Target, glucose-1-phosphate thymidylyltransferase from the Nitrospinae/Tectomicrobia group: MSVTAATAYFLRLAEFPHRELFDGLAHVWEAVRDLEAFTQCLVEEPGLPEGTESDLRGLRVEDGLIASEGLFLAKRRFRVARAGVRIEVGVRIEPGVVVKGPSVLCAGAELRHGAYLRGSCLIGPDAIVGHATEVKNSLFLNHADAGHFAYVGDSLLGAGANLGAGAKLANLQLRTEEEKRGKGKPRSIRIRVEGQSLDTGLRKFGAVVGDDAEVGCNAVTSPGTLLGPGCWVTPNANVPKGIYPPAHLIRSEASRVEVTPRPR

Starting nanobody, numbered sequentially along the chain: QVQLQESGGGLVQAGGSLRLSCAVSGIISSSLSVYWYRQAPGKQRELVAIILIGNRTLYADSAKGRFTISRDNTKNTVYLQMDNLKPEDTAVYYCNARDEDDKYWGQGTQVTVSS

Predicted complex (target, then binder):
């Protein structure tokens, strides 16, 4: 099994109703590349009814988004074509939530007060986007949970994975002077695999968090971090870019300050 | 400047075929995901097919088995091959191209399928 294959991270992928996102991928992070298009296909699935006025009670619909104004519980599956949002049975949404399209909320998914979904969000069955958690171009597999003011950008959360309060999956590398001035495209993220540098082709890529991994409160992962299933990341850890094996404890020592000239 | 130009539409009898083209200028088409949409009069625009940057293809159920999306890098063009056309395929067909930063639209090409 390749350490970059989806099955190295997502042991219960067969239980995910939209697992075909991963069909034919060489590297798990390619799902991040494909997620917007795939999510759009799911929203526009033929036979998915448009939400009626009754279905939408508690939701305000605008071009490209829905905003919750009260408690919402989905009694049936439907799309909100104007918003680009698909909602399955049992979805619960608290007030103060904004969901931009394309986004799919699978059966039983829960969006808690102040959650902000910035589009291309595929939220798996019974997964939780919690209070003030921000999500962008990311996948939550079954029961994945980011319960409190987390940032999940360009990332894949495995089944039963948990982000502690304030965890941040950083998705953008520090910019050079040229990139800040708008000259040239930002560099793609590269990952070292068995001594070889692989180009992900992604300029934005957060983390792959394997099934049942536990990411502690206020931990920060660097762009291009892949956590094997069942990993524990201790609170406040700084997790450098790279691949981490399954069922390992990941912690950082007290910081040691190093000062060097930055790349120009 | 990036531009998309659709062509290949027209009138065809039911059961016939058409090949739509989305010619891309100002950027290499292989750096884009390209979407085909269609919109019939009085109806909402619907997705037909997608070709992703890695050339993976996705199809709406209405297009599966009849339509094929492909990319020709030498001509910087994305195609939609439409076979076994039905009157319900009558619509204006649009290409839409995207990368991480930007989205681009073509002007559309009319497809009319007579019974």
């Amino acid at each position: 099994m390749s350490v970059t294959a989806a099955t190295a991270y997502f042991l219960r992928l067969a239980e995910f109703p939209h697992r075909e996102l991963f069909d034919g991928l060489a590297h798990v992070w390619e799902a991040v590349r494909d997620l917007e298009a795939f999510t759009q296909c799911l929203v526009e699935e033929p036979g998915l009814p448009e939400g009626t006025e009754s279905d939408l009670r508690g939701l305000r619909v605008e071009d490209g988004l829905i905003a919750s104004e009260g408690l919402f519980l989905a009694k049936r599956r439907f799309r909100v074509a104007r918003a680009g949002v698909r909602i399955e049975v049992g979805v619960r949404i608290e007030p103060g939530v904004v969901v931009k399209g394309p986004s799919v909320l699978c059966a039983g998914a829960e969006l808690r007060h102040g959650a902000y979904l910035r589009g291309s969000c595929l939220i798996g069955p019974d997964a939780i986007v919690g209070h003030a958690t921000e999500v962008k171009n990311s996948l939550f597999l079954n029961h994945a949970d980011a319960g409190h003011f987390a940032y999940v950008g360009d990332s894949l959360l495995g089944a039963g994975a948990n982000l502690g309060a304030g965890a941040k999956l950083a998705n953008l590398q520090l910019r050079t002077e040229e990139e800040k001035r708008g000259k040239g495209k930002p560099r793609s993220i590269r990952i070292r695999v068995e001594g070889q540098s692989l180009d992900t082709g992604l300029r934005k890529f957060g983390a792959v968090v394997g099934d049942d991994a536990e990411v502690g409160c206020n931990a920060v992962t660097s762009p291009g971090t892949l956590l094997g299933p069942g990993c524990w990341v201790t609170p406040n850890a700084n997790v450098p870019k790279g691949i981490y094996p399954p069922a390992h404890l990941i912690r950082s020592e007290a910081s040691r300050v190093e000062v060097t000239p930055r790349p120009r | 400047q990036v531009q998309l130009q659709e062509s290949g539409g027209g009138l065809v009898q039911a059961g016939g075929s058409l090949r739509l083209s989305c010619a891309v200028s100002g950027i290499i088409s292989s750096s884009l995901s390209v979407y085909w949409y269609r919109q019939a009069p009085g109806k909402q625009r619907e997705l037909v097919a997608i070709i992703l940057i890695g050339n993976r293809t996705l199809y709406a159920d209405s297009a599966k088995g009849r339509f094929t999306i492909s990319r020709d890098n030498t001509k910087n063009t994305v195609y939609l091959q439409m076979d076994n056309l039905k009157p319900e395929d009558t619509a204006v067909y649009y290409c839409n191209a995207r990368d991480e930063d930007d989205k681009y639209w073509g002007q559309g090409t009319q497809v009319t399928v007579s019974s």

The site combined a helical surface (target Asp34, Glu36, Ala37, Gln40, Cys41) with basic loops (target Lys185, Arg203). The binder's CDR2 and framework covered the helical part, while CDR3 reached Glu36 and the loops. All structures and binding outcomes were predicted, not measured.

## Mutant 1

Predicted binding after p.Leu58Gln+p.Glu100Asp was worse than that of the parent sequence. Binder Leu58 had rested against target Ala37 and Cys41, and Glu100 had formed a salt bridge with target Arg203. The mutant had no reliable pose, leaving the effects of added polarity and a shorter acid unresolved.

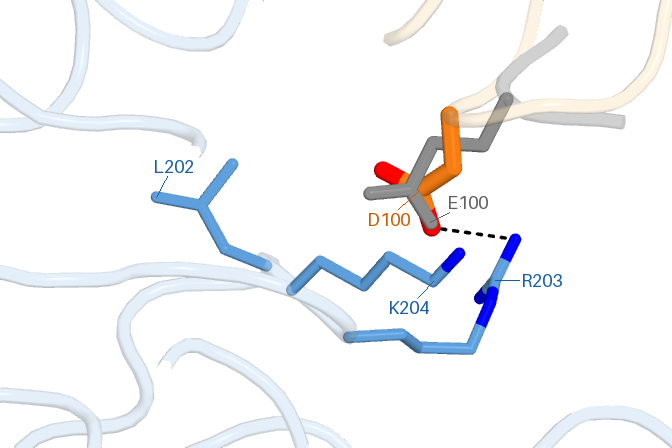
Substitution p.Glu100Asp near target Leu202, Arg203 and Lys204, with the old side chain gray, the new orange and target residues blue. Here and below, any dashes link polar atoms that lie close in one sampled model; some don't hold up in repeat predictions, and the text doesn't count them.

## Mutant 2

The modelled affinity of p.Glu100Gln was higher than the parent's. Binder Gln100 gave up the salt bridge to target Arg203 but lay against Leu202 and Lys204, hydrogen-bonding to the backbone of Arg203 and Lys204. An amide can donate as well as accept hydrogen bonds, which probably suited this exposed backbone. Binder Asp99 took over the pairing with Arg203, and the mutant became the parent sequence.

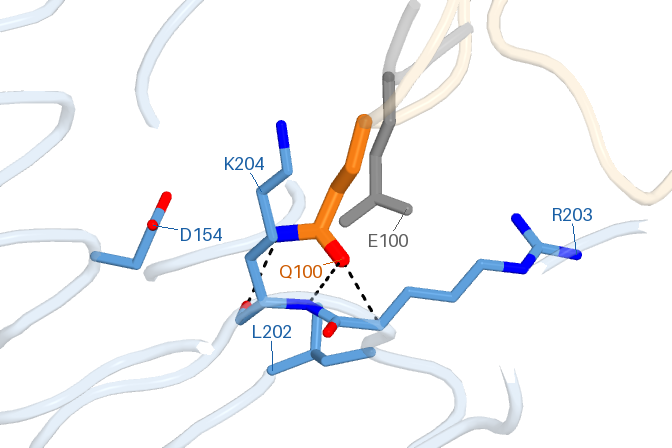
Substitution p.Glu100Gln with target Asp154, Leu202, Arg203 and Lys204.

## Mutant 3

With p.Ile53Arg+p.Asp101Ser, the binder was expected to grip far more loosely than the parent. Binder Arg53 still lay against target Arg33, bringing like charges together, while Ser101 lost the aspartate's contact with target Pro186 and salt bridge to Arg203. Either change could have been costly.

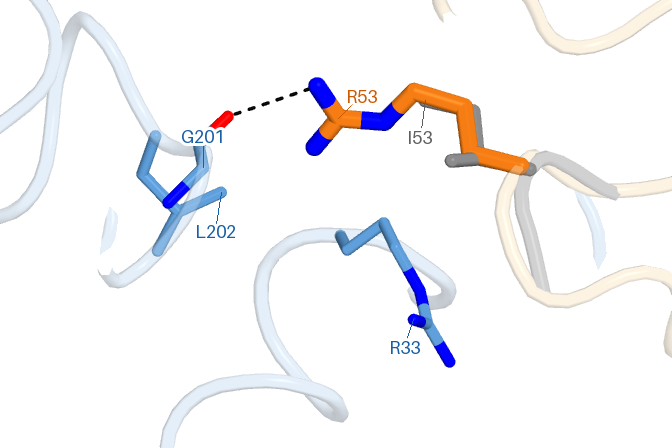
Substitution p.Ile53Arg with target Arg33, Gly201 and Leu202.

## Mutant 4

Mutant p.Tyr35Ser+p.Asp102Phe showed a loss in computed affinity. Binder Ser35 no longer reached target Ala37, and Phe102 traded a salt bridge with target Lys185 for packing against Lys185 and Pro186. Binder Tyr37 also lost its hydrogen bond to target Gln40. The new packing apparently did not offset these losses.

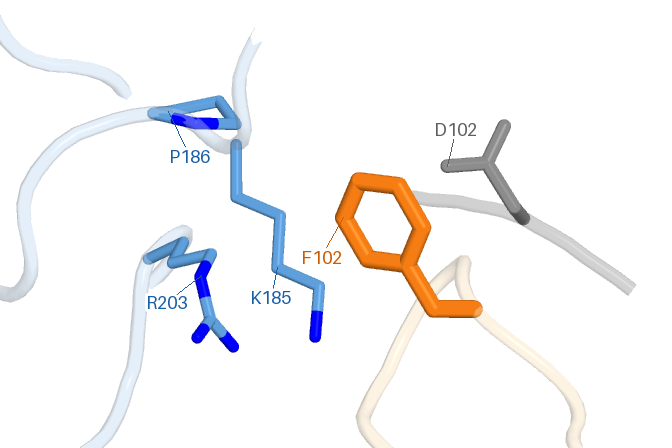
Substitution p.Asp102Phe with target Lys185, Pro186 and Arg203.

## Mutant 5

Predicted binding after p.Asp99Leu+p.Lys103Arg was better than the parent's. Binder Leu99 only grazed target Gly201 and Arg203, abandoning salt bridges to Lys185 and Arg203, while Arg103 kept the pairing with target Glu36. Binder Asp102 replaced Asp101 as a partner of Arg203. Less crowding of acids in CDR3, or arginine's broader charged group, might explain the gain. Both substitutions entered the parent sequence.

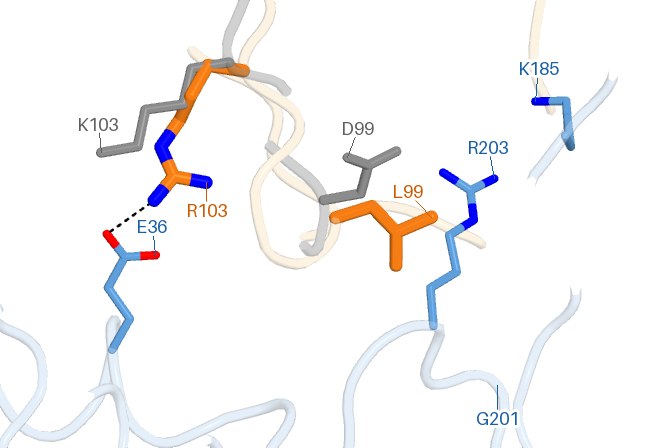
Substitutions p.Asp99Leu+p.Lys103Arg with target Glu36, Lys185, Gly201 and Arg203.

## Mutant 6

The modelled affinity of p.Tyr35Asn+p.Leu99Phe was lower than the parent's. Binder Phe99 gained contact with target Arg33 and Arg203, but Asn35 lost the tyrosine's packing and backbone hydrogen bond at target Ala37. As in mutant 4, a smaller residue 35 seemed unable to reach the helix, although neither mutant isolated that effect.

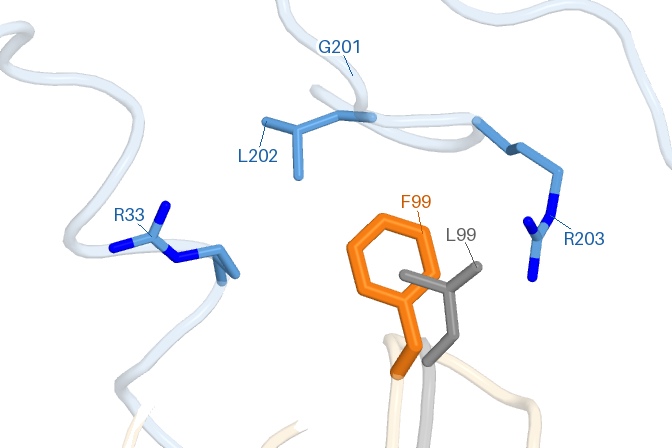
Substitution p.Leu99Phe with target Arg33, Gly201, Leu202 and Arg203.

## Mutant 7

Once p.Arg56Lys+p.Asp101Glu was made, the expected grip was looser than the parent's. Binder Arg56 had paired with target Asp34 and hydrogen-bonded to the backbone of Glu20, Leu21 and Asp23. Lys56 merely leaned on Glu20, suggesting that charge alone could not replace arginine's array of donors. Binder Glu101 retained the parent's salt bridge to target Lys204.

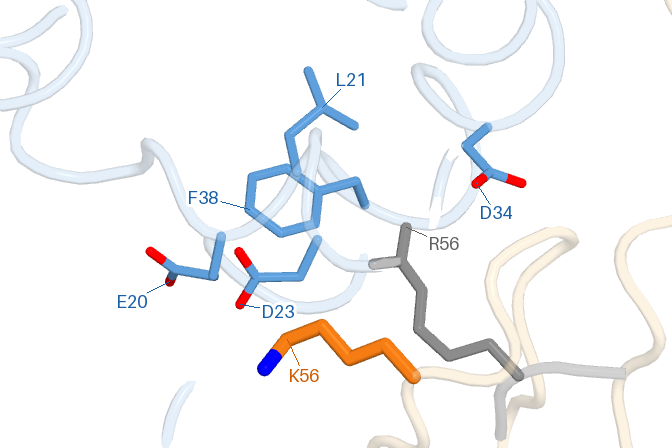
Substitution p.Arg56Lys with target Glu20, Leu21, Asp23, Asp34 and Phe38.

## Mutant 8

Mutant p.Leu99Ile+p.Arg103Thr lost computed affinity. Binder Ile99, like leucine, stayed at the margin of the interface, whereas the short, neutral Thr103 lost the salt bridge to target Glu36. That was a plausible cause, though binder Arg56 also lost its bonds to target Glu20 and Leu21.

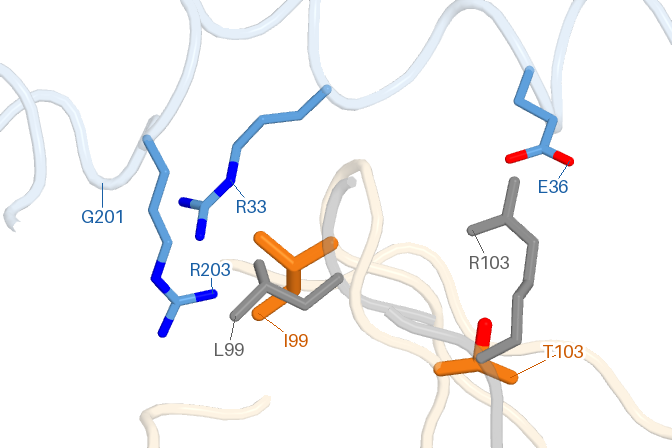
Substitutions p.Leu99Ile+p.Arg103Thr with target Arg33, Glu36, Gly201 and Arg203.

## Mutant 9

Binding after p.Arg56Ser+p.Asp101Glu was predicted to be worse than the parent's. Binder Ser56 only brushed target Glu20 and Asp23, and Glu101 no longer formed a salt bridge with target Lys204. New hydrogen bonds from binder Ser31 and Ser33 to target Arg33 and Asp34 apparently did not compensate.

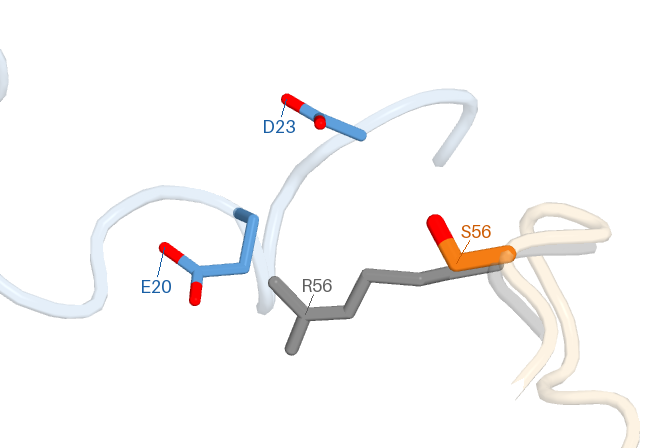
Substitution p.Arg56Ser near target Glu20 and Asp23, with the parent superposed on the mutant's pose.

## Mutant 10

The modelled affinity of p.Ile50Glu+p.Arg56Leu was far lower than the parent's, and no dependable pose emerged. Binder Glu50 put a charge where isoleucine had covered target Ala37, and Leu56 could supply none of arginine's side-chain hydrogen bonds. Both were plausible liabilities.

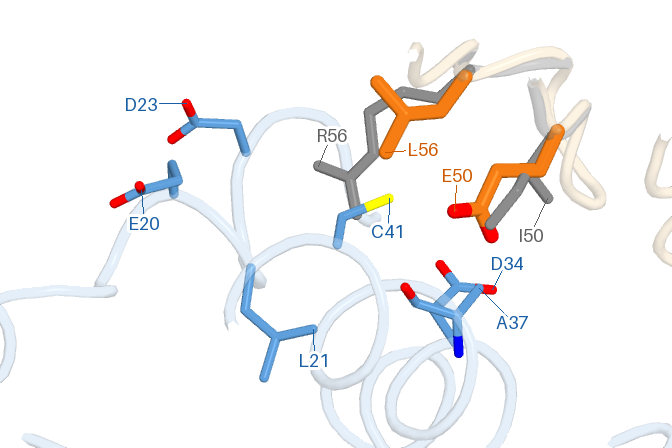
Substitutions p.Ile50Glu+p.Arg56Leu superposed on the parent's pose, near target Glu20, Asp34, Ala37 and Cys41.

## Mutant 11

With p.Asp101Glu alone, the binder was expected to grip about as tightly as the parent. Binder Glu101 kept the salt bridge to target Lys204 and added one to Lys136, without evident benefit, and was not retained. This tolerance pointed to the replacement of binder Arg56 as the main cost in mutants 7 and 9.

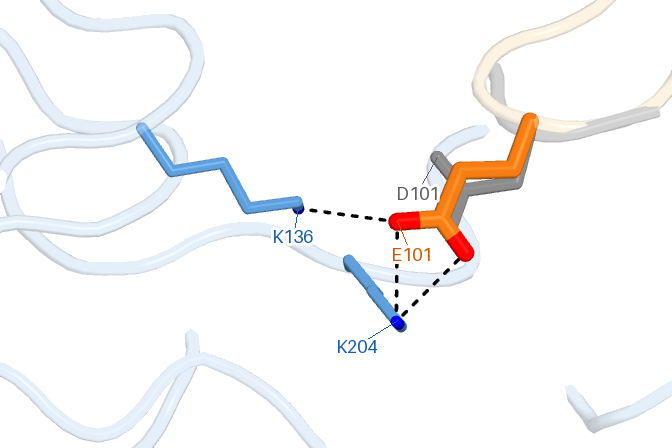
Substitution p.Asp101Glu with target Lys136 and Lys204.

## Mutant 12

Mutant p.Ile53Glu+p.Gln100Ala showed a large loss in computed affinity and could not be placed reliably. Binder Ala100 lacked the amide that had fitted along target Leu202 to Lys204. Binder Glu53 offered a complementary charge to target Arg33, but any benefit was not apparent in this combination.

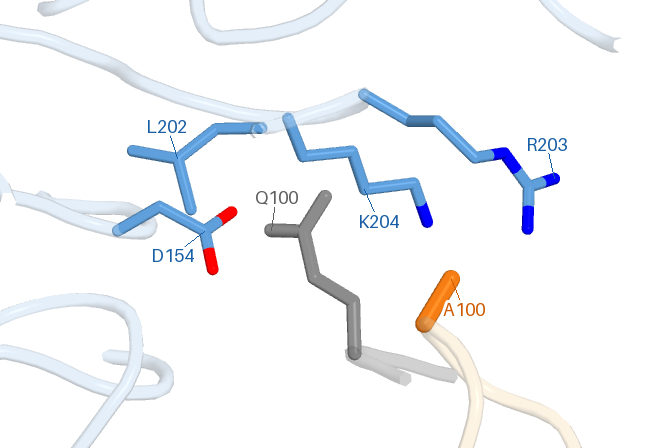
Substitution p.Gln100Ala with target Asp154, Leu202, Arg203 and Lys204.

## Mutant 13

Predicted binding after p.Gly54Phe was far worse than the parent's. Binder Gly54 had just skimmed target Arg33, whereas Phe54 lay against Leu25 and Glu30. The added contact did not explain the loss; the CDR2 turn may have needed glycine's small size or backbone freedom.

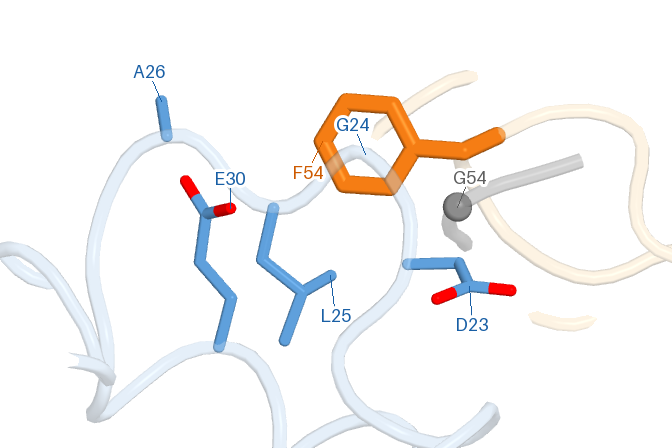
Substitution p.Gly54Phe near target Leu25 and Glu30, with the parent superposed on the mutant's pose.

## Mutant 14

The modelled affinity of p.Ile50Tyr+p.Asp101Ser was far lower than the parent's, with no trustworthy pose. Binder Tyr50 may have been too bulky for the space over target Ala37, while Ser101 removed the charge that had paired with target Lys204.

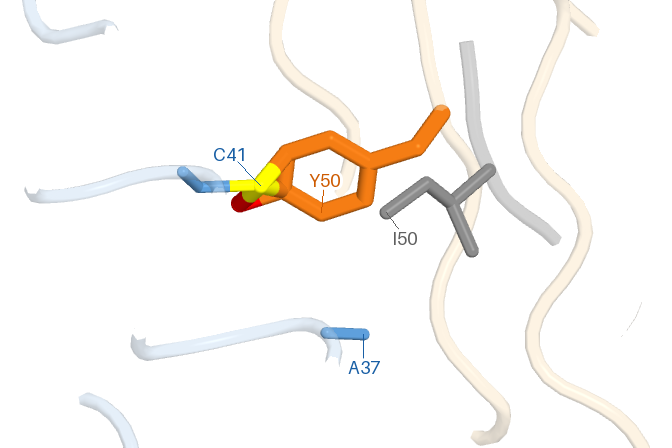
Substitution p.Ile50Tyr with target Ala37 and Cys41.

## Mutant 15

Once p.Leu52His+p.Arg56Ser was made, the expected grip was far looser than the parent's, and the pose was uncertain. Binder Leu52 and Arg56 had both engaged target Asp34, by packing and charge respectively. The drop exceeded that of mutant 9, which also carried Ser56, hinting that the polar His52 added a penalty.

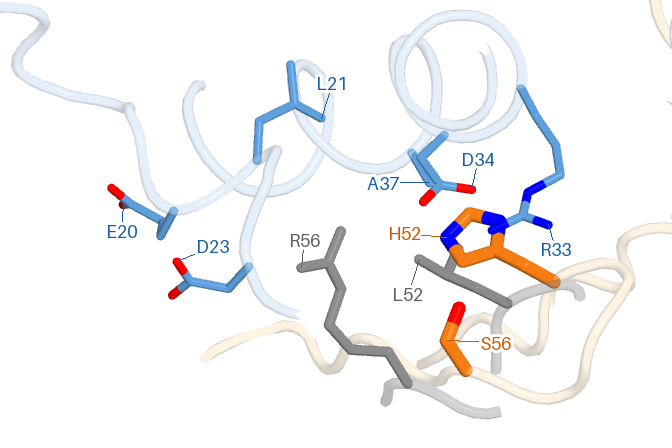
Substitutions p.Leu52His+p.Arg56Ser near target Glu20, Arg33, Asp34 and Ala37.

## Mutant 16

Mutant p.Leu32Tyr+p.Asn55Gly gained computed affinity. Neither binder position touched the target steadily before or after, so an indirect effect on loop shape was possible. Binder Leu47 shifted from target Glu44 to Gln40, and Arg56 gained contact with target Phe38 while losing its bond to Leu21. Both substitutions were carried forward.

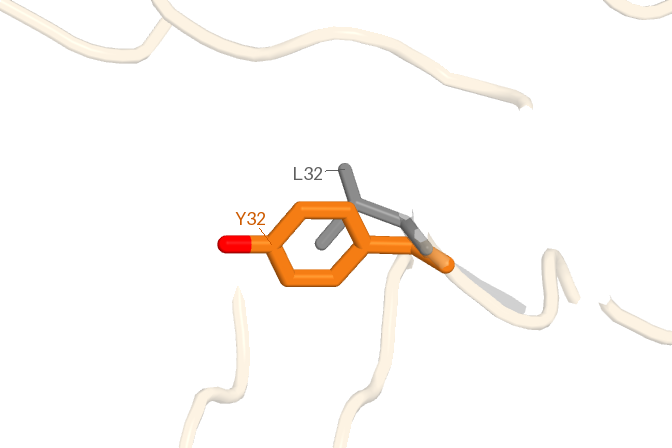
Substitution p.Leu32Tyr, with no target residue close enough to be drawn.

## Mutant 17

Predicted binding after p.Ile53Thr+p.Gln100Gly was far worse than the parent's, and the complex was poorly defined. Binder Thr53 offered less nonpolar surface to target Arg33, and Gly100 left no side chain for target Leu202 to Lys204. As in mutant 12, the two effects could not be separated.

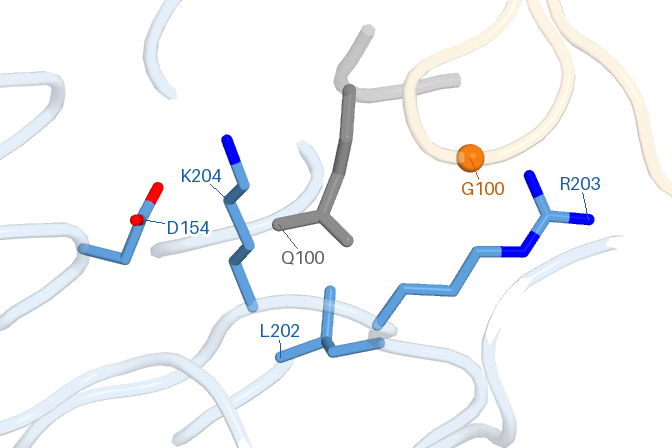
Substitution p.Gln100Gly superposed on the parent's pose, with target Asp154, Leu202, Arg203 and Lys204.

## Final design

The best design was mutant 16, carrying p.Leu32Tyr+p.Asn55Gly+p.Asp99Leu+p.Glu100Gln+p.Lys103Arg. It was predicted to bind far better than the starting nanobody, through a confidently modelled interface.

Final sequence: QVQLQESGGGLVQAGGSLRLSCAVSGIISSSYSVYWYRQAPGKQRELVAIILIGGRTLYADSAKGRFTISRDNTKNTVYLQMDNLKPEDTAVYYCNARLQDDRYWGQGTQVTVSS

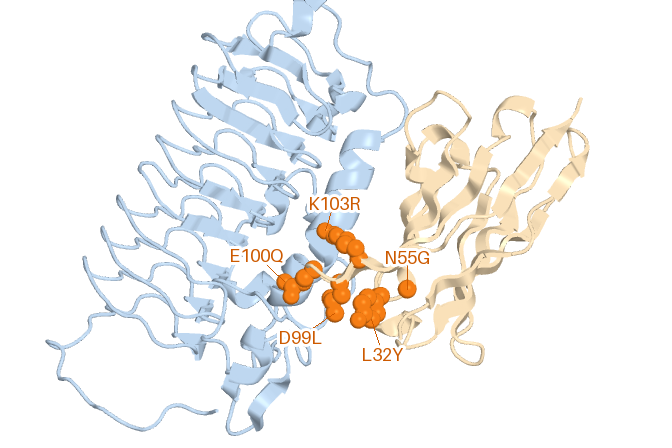
The final complex, with the target pale blue, the binder pale orange and side chains differing from the start as orange spheres.

On the helical surface, the predictions favored binder Tyr35, Ile50 and Leu58 over target Ala37 and Cys41, with aliphatic Leu52 and Ile53 against target Asp34 and Arg33. They favored arginine at binder position 56, beside the target Glu20 backbone, and glycine at 54. Tyr32 and Gly55 helped as a pair, without direct contact.

In CDR3, they favored a neutral amide at binder position 100 for the backbone of target Arg203 and Lys204. Acids at binder 101 and 102 matched target Lys204, Lys185 and Arg203, and Arg98 and Arg103 met target Glu36, whereas position 99 needed no charge.

The changes to avoid were replacing binder Arg56, even with lysine, and adding bulk at 54. Less certainly, because the substitutions came in pairs, the predictions also disfavored shrinking binder 35 or 100, placing polar or charged groups at 50, 52, 53 or 58, and removing the charges at 101 to 103.